# Fitting a minibinder to a cyanobacterial DUF3368 protein

An isoleucine with an arginine close by on either side marked this site on the target, a DUF3368 domain-containing protein from Cyanophyceae. The binder was a helical minibinder of 77 residues.

Target sequence: MKAISNSSILIALSRIERLELLHLRFPEGILVPQAVWREVVETGSGRPGAEEVASVSWVTVRPVGNKALVSLLRLGLDEGEAEAIALSLEEPAEAILLDEKNARRTAKRLGWEHFTFAT

Starting binder: SREFFEALLESTAEMLEKIEKYLEDEDDEEYKEYKEELEKLRERLEEIEEENDEDDEDELMRIFFILLHIYDIVFNR

Predicted complex (target, then binder):
Amino acid sequence: MKAISNSSILIALSRIERLELLHLRFPEGILVPQAVWREVVETGSGRPGAEEVASVSWVTVRPVGNKALVSLLRLGLDEGEAEAIALSLEEPAEAILLDEKNARRTAKRLGWEHFTFAT
Amino acid sequence: SREFFEALLESTAEMLEKIEKYLEDEDDEEYKEYKEELEKLRERLEEIEEENDEDDEDELMRIFFILLHIYDIVFNR
């Protein structure tokens, strides 16, 4: 069973040394879109937690095919969130991990039940 | 799974305790609302611990991520 995630959740879990909880919950791993991966890799140097996220084998990059949908979602969401939601419509996943309220609301309107609540 | 639920429960309890210990001596007005929320979360976490029922996993995940958010604010400003 696998999930799709944004970068902030992954980095925050790594900062508290609990990233392994996600692997335990999702043994088949976590998919991240390219925008999320770039954020981790390009901004991760020097940030606590980002290096661990970039190094684990069970986080896999998956590009989004539907660029038009991403552009539409970007009207209300940042790039990582827009790509995560678009990816979820292309890949079989059991969950989307989103910590931002508008992103969660958008995913719910598209048919996802979600449990991440950062604020 | 049972293994995940127990790991999540332990991690949630540890994070809550760390935040509570840090805030014990803080009088900053910004933290007052967090202290009140932490008291509610403590009460609910103790109920989940006592019942020890995997059906509470979704609620436990919510509590964990609320605490993760507060932890980030308090320790990583």

All structures and binding outcomes described here were predicted by computer, not measured. Each variant was made from the template, the best design so far, and replaced it only if predicted to bind better.

At the start, binder helix 3 laid F64, L68 and Y71 against that isoleucine, target I16, while helix 1 set F4 against target L21, L24 and R25. Binder D72, E14 and E57 formed salt bridges with target R15, R18 and R25, respectively.

## The two contact helices

With M15→I + E57→P + R62→Y, the binder was predicted to hold the target less tightly. Binder M15 had grazed target I16, E57 had paired with target R25, and R62 had lacked a steady partner. The variant could not be placed reliably. Proline removed a charge and may have disturbed helix 3, but no edit could be singled out.

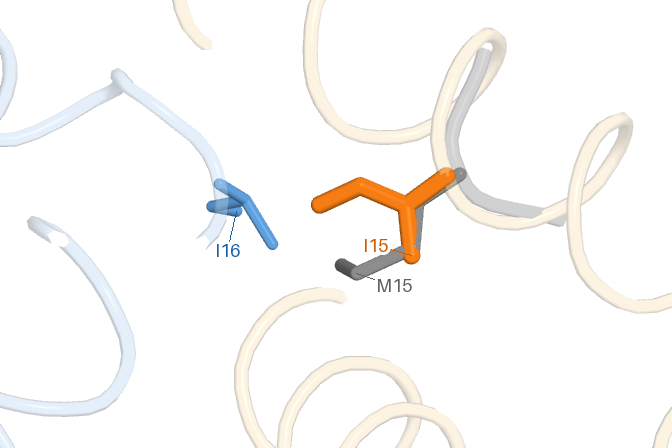
Binder M15→I beside target I16, with the old side chain gray, the new one orange and the target blue. These views use one predicted model apiece and draw its polar contacts as dashes; a bond that most other predictions lack is treated as absent in the text.

As long as M61→Q + F64→Y was included, the binder was expected to fall far short of the template. Binder M61 had made no lasting contact, whereas F64 had nestled among target L13, I16 and L21. No dependable complex emerged, perhaps because tyrosine brought a hydroxyl into that oily patch.

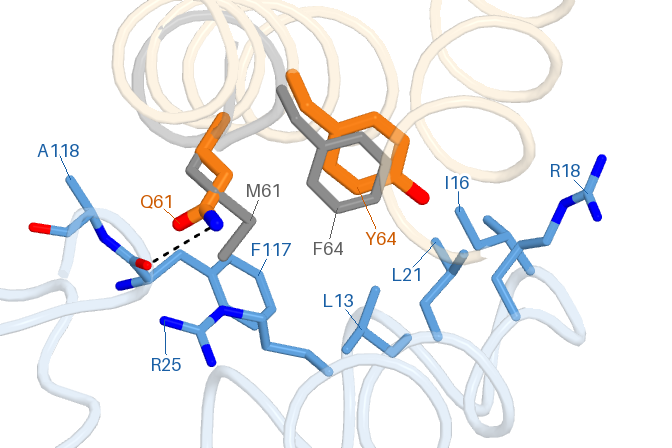
Binder M61→Q + F64→Y with target L13, I16, L21 and F117.

As far as predicted binding went, R62→L was detrimental. Binder R62 had no stable contact to lose, and the variant's placement was uncertain, so contacts did not explain the result.

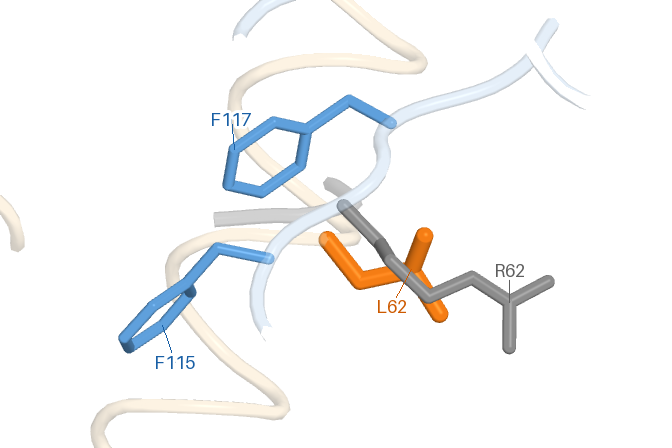
Binder R62→L with target F115 and F117.

The takeaway for F4→W + S11→A + E57→L was that modelled binding deteriorated. The edits enlarged the ring against target L21, L24 and R25, and removed both a hydrogen bond to target R18 and the salt bridge to R25. Without a trustworthy pose, the cause stayed open.

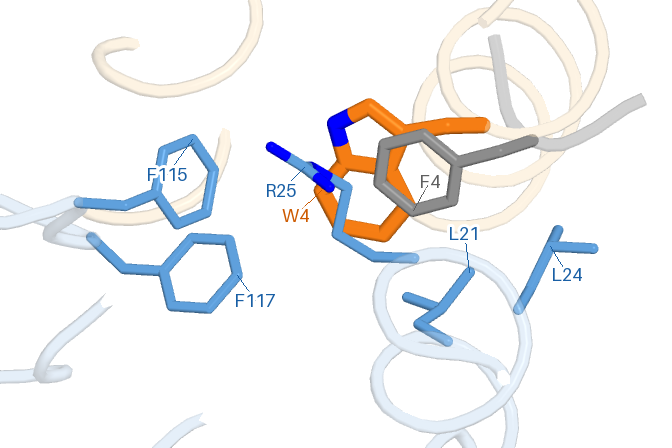
Binder F4→W with target L21, L24 and R25.

With F65→P, the binder appeared to bind less tightly in the prediction. Binder F65 had rested on target I9, and the variant found no convincing position. Proline lacks a backbone amide hydrogen, so it probably strained helix 3 as well as removing the aromatic ring.

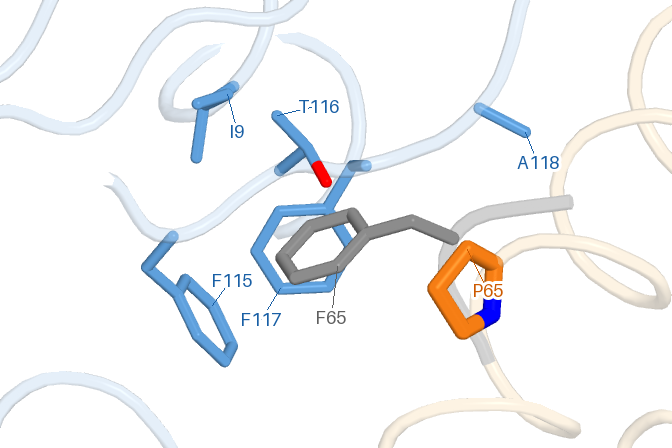
Binder F65→P with target I9, F117 and A118.

## The binder's tail and helix 3

As long as N76→Y was present, the binder was predicted to outbind the template. In the binder's terminal loop, N76 had only brushed target R15, whereas Y76 lay against it. An aromatic ring offers arginine a broad, flat surface, which plausibly explained the gain. This variant became the template.

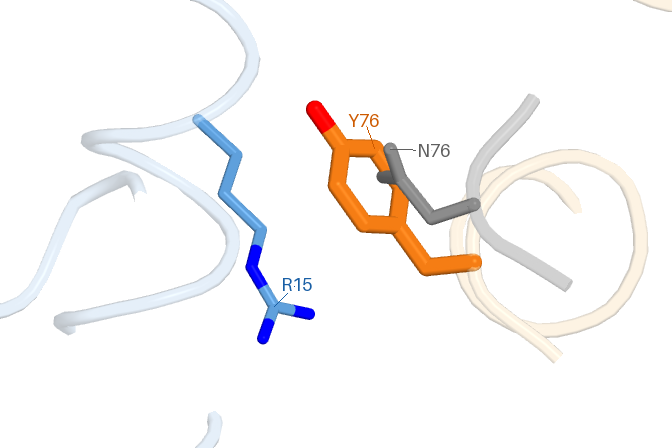
Binder N76→Y with target R15.

For computed binding, F65→L was harmful. In the new template, binder F65 touched target I9 and T119; leucine kept I9 but met F117 instead of T119. The smaller side chain may have filled this space less well.

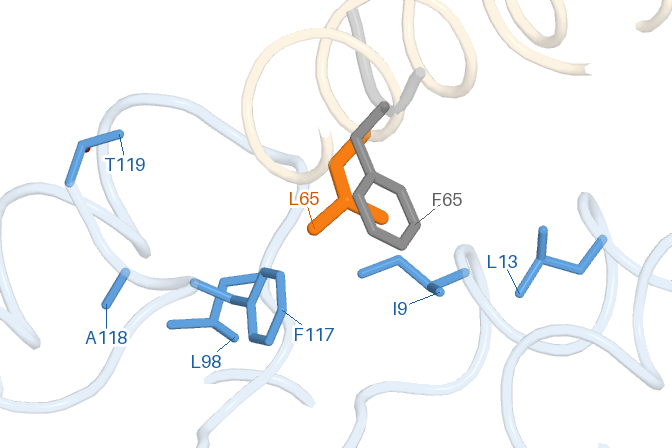
Binder F65→L with target I9, F117 and T119.

The verdict on L68→M was that predicted binding deteriorated sharply. Binder L68 had fitted against target A12, L13 and I16, and methionine left no credible bound arrangement. Both residues are hydrophobic, so this spot seemed to need leucine's branched, less flexible shape.

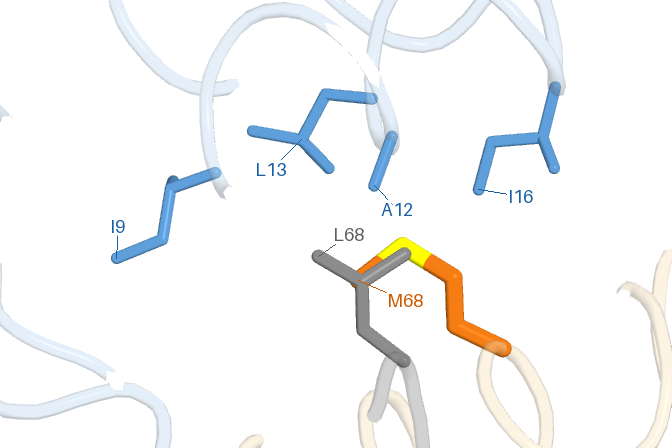
Binder L68→M with target A12, L13 and I16.

With F64→N + F65→L, the binder was modelled as binding far less tightly. It gave up the rings covering target L13, I16 and L21 and target I9 and T119, and its position became unclear. F65→L alone had cost less, suggesting that small, polar asparagine added to the damage.

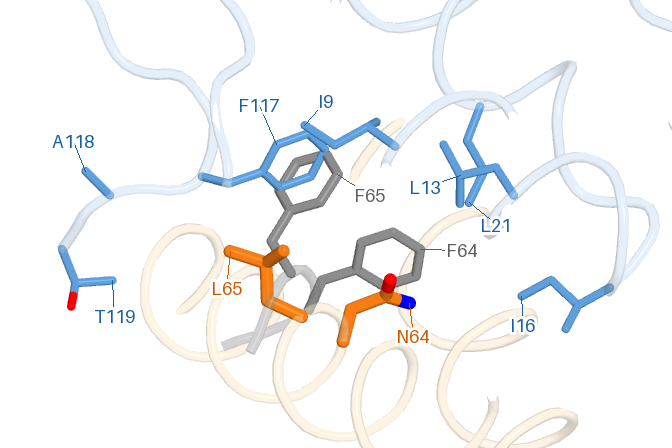
Binder F64→N + F65→L with target I9, L13, I16 and L21.

## The arginine rim and the patch within it

As long as it carried M15→V + M61→E, the binder was expected to outperform the template. Binder V15 kept the contact that M15 made with target I16. Binder E61 stayed against target F117, as M61 had in this template, and added a salt bridge to target R25. That charge pair was the likelier cause, though neither edit was tested alone. Both were carried forward.

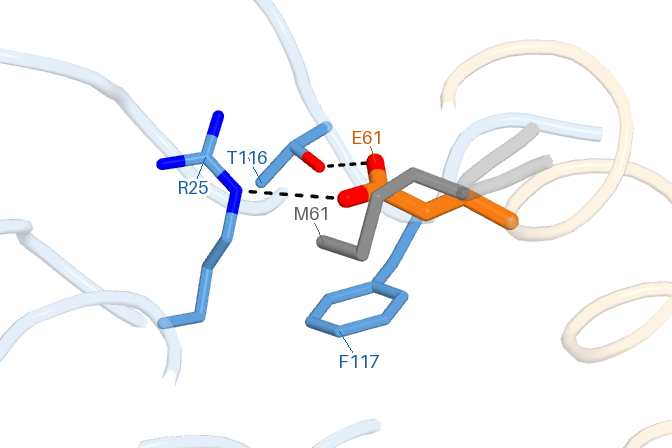
Binder M61→E with target R25, T116 and F117.

As far as modelled binding went, E24→K + D72→M was about neutral. Binder position 24 had no regular target partner with either charge. Binder M72 exchanged the salt bridge to target R15 for packing against A12 and R15, apparently an even trade. The template stayed.

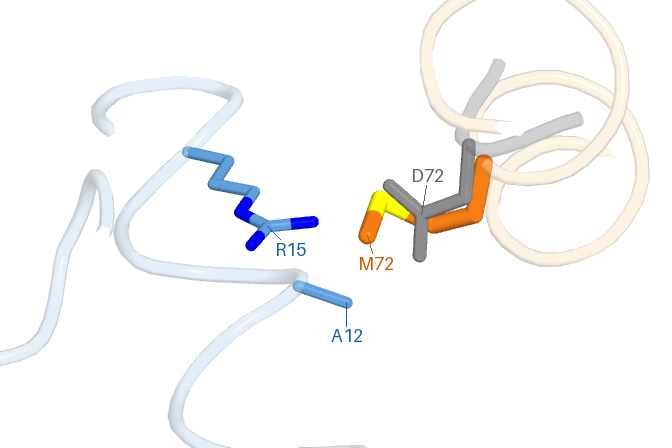
Binder D72→M with target A12 and R15.

The upshot of F64→L + F65→Q + L68→F was that predicted binding fell steeply. Binder F68 reached target A12, L13, I16 and F117, where the template's L68 met only I16. However, binder L64 lost the hold on target L13, I16 and L21, merely skimming F117, and Q65 left target I9 and F117 to graze D99. One broader contact seemingly could not compensate for its neighbours' losses.

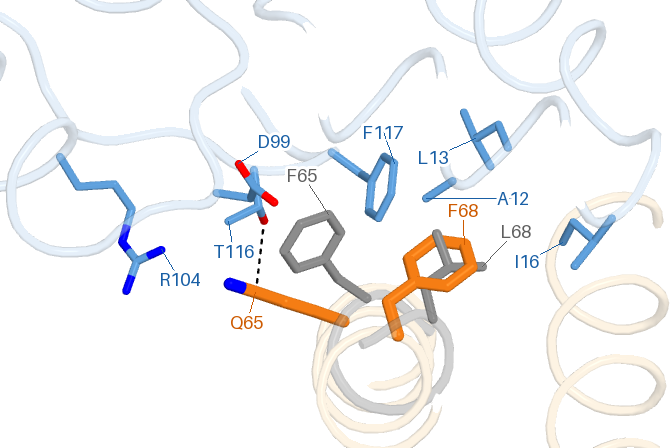
Binder F65→Q + L68→F with target A12, L13, I16, D99 and F117.

With E57→D + E61→Q + F65→Y, the computed grip on the target loosened. Binder position 57 lost its faint touch on target R25, and Q61 swapped the R25 salt bridge for a hydrogen bond to the backbone of target F117. The ring at binder 65 shifted from target I9 and F117 to D99, F117 and A118. Leaving R25 unpaired may have been the cost.

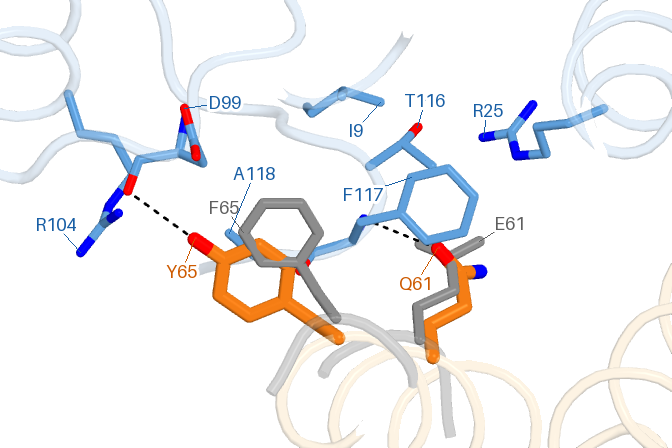
Binder E61→Q + F65→Y with target R25, D99, F117 and A118.

As long as D72→M was the only edit, the binder was predicted to track the template closely. Packing on target A12 and R15 again replaced the salt bridge, while binder E61 slipped off target F117. The charge at binder 72 looked dispensable, but the template was retained.

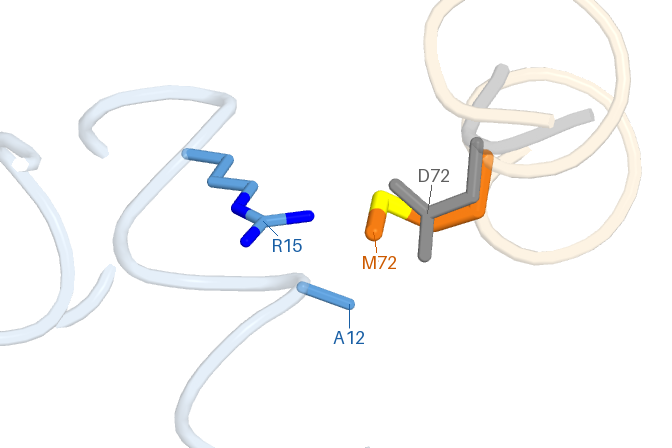
Binder D72→M beside target A12 and R15.

## Helix 1 and the ends of the interface

In terms of predicted binding, E3→P + F4→E was severely detrimental. Binder E3 had leaned on target L24, and F4 on L21, L24 and R25. The variant had no reliable docking position. A carboxylate facing leucines was a plausible culprit, although proline could have contributed.

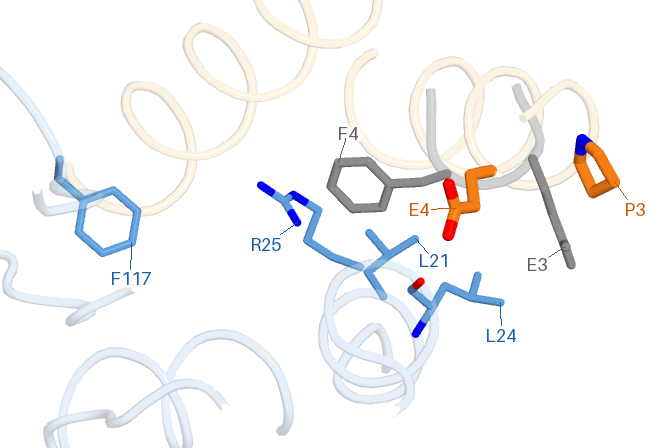
Binder E3→P + F4→E with target L21, L24 and R25.

The takeaway for L8→A was that computed binding weakened. Either side chain at binder 8 only just reached target L21, so the contacts offered little explanation. Leucine may have supported the binder's own packing.

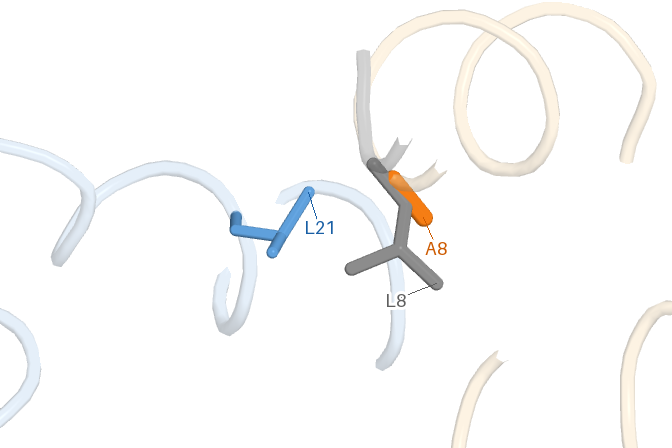
Binder L8→A with target L21.

With S11→A + D72→M + I73→R, the binder was predicted to bind more tightly. Binder A11 lost serine's hydrogen bond to target R18 but stayed against it, and binder E10 gained a salt bridge to that arginine. Binder M72 again traded its salt bridge for packing on target A12 and R15, while position 73 had no consistent contact before or after. Since D72→M alone had been neutral, the gain probably involved one or both of the other edits. All three were kept.

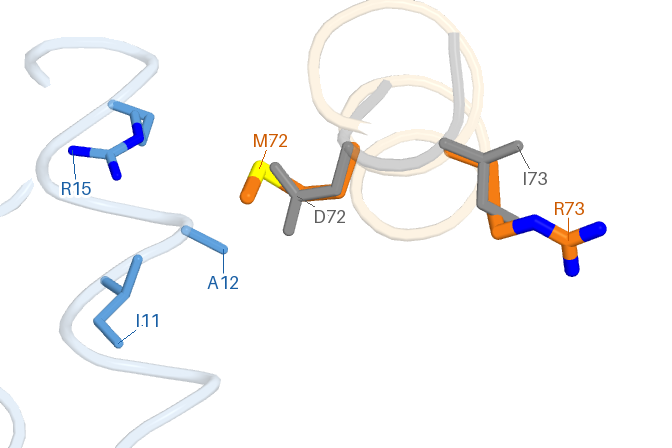
Binder D72→M + I73→R with target I11, A12 and R15.

## The whole interface

That last variant was the best overall, predicted to bind far better than the start, with a confidently modelled interface. It carried S11→A + M15→V + M61→E + D72→M + I73→R + N76→Y.

Final binder: SREFFEALLEATAEVLEKIEKYLEDEDDEEYKEYKEELEKLRERLEEIEEENDEDDEDELERIFFILLHIYMRVFYR

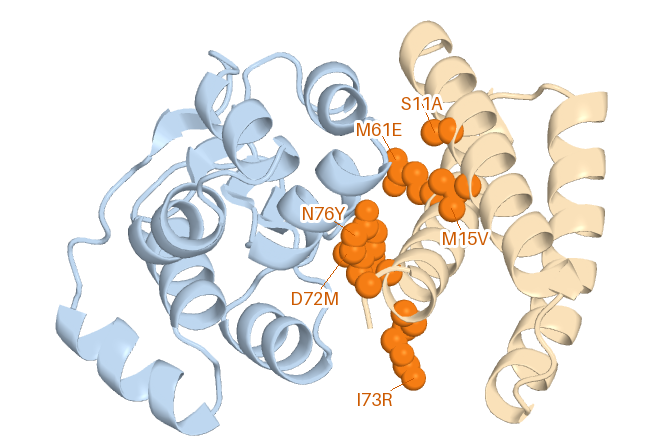
The final complex, with the target pale blue, the binder pale orange and side chains that differ from the start as orange spheres.

The predictions favored a closely fitted hydrophobic centre: binder F64 and L68 over target L13 and I16, F4 against target L21 and L24, and phenylalanine at 65 by the target's F117 loop. Around it, they favored a partner for each target arginine, with glutamates at binder 10 and 14 for R18, glutamate at 61 for R25, and tyrosine at 76 for R15. Either aspartate or methionine served at binder 72.

They disfavored variants that put polar groups at binder 4 or 64, introduced proline into the contact helices, or left target R25 without an acidic partner. Binder L8 and R62 were better left alone despite little direct contact, and even conservative swaps at 65 and 68 lowered predicted binding.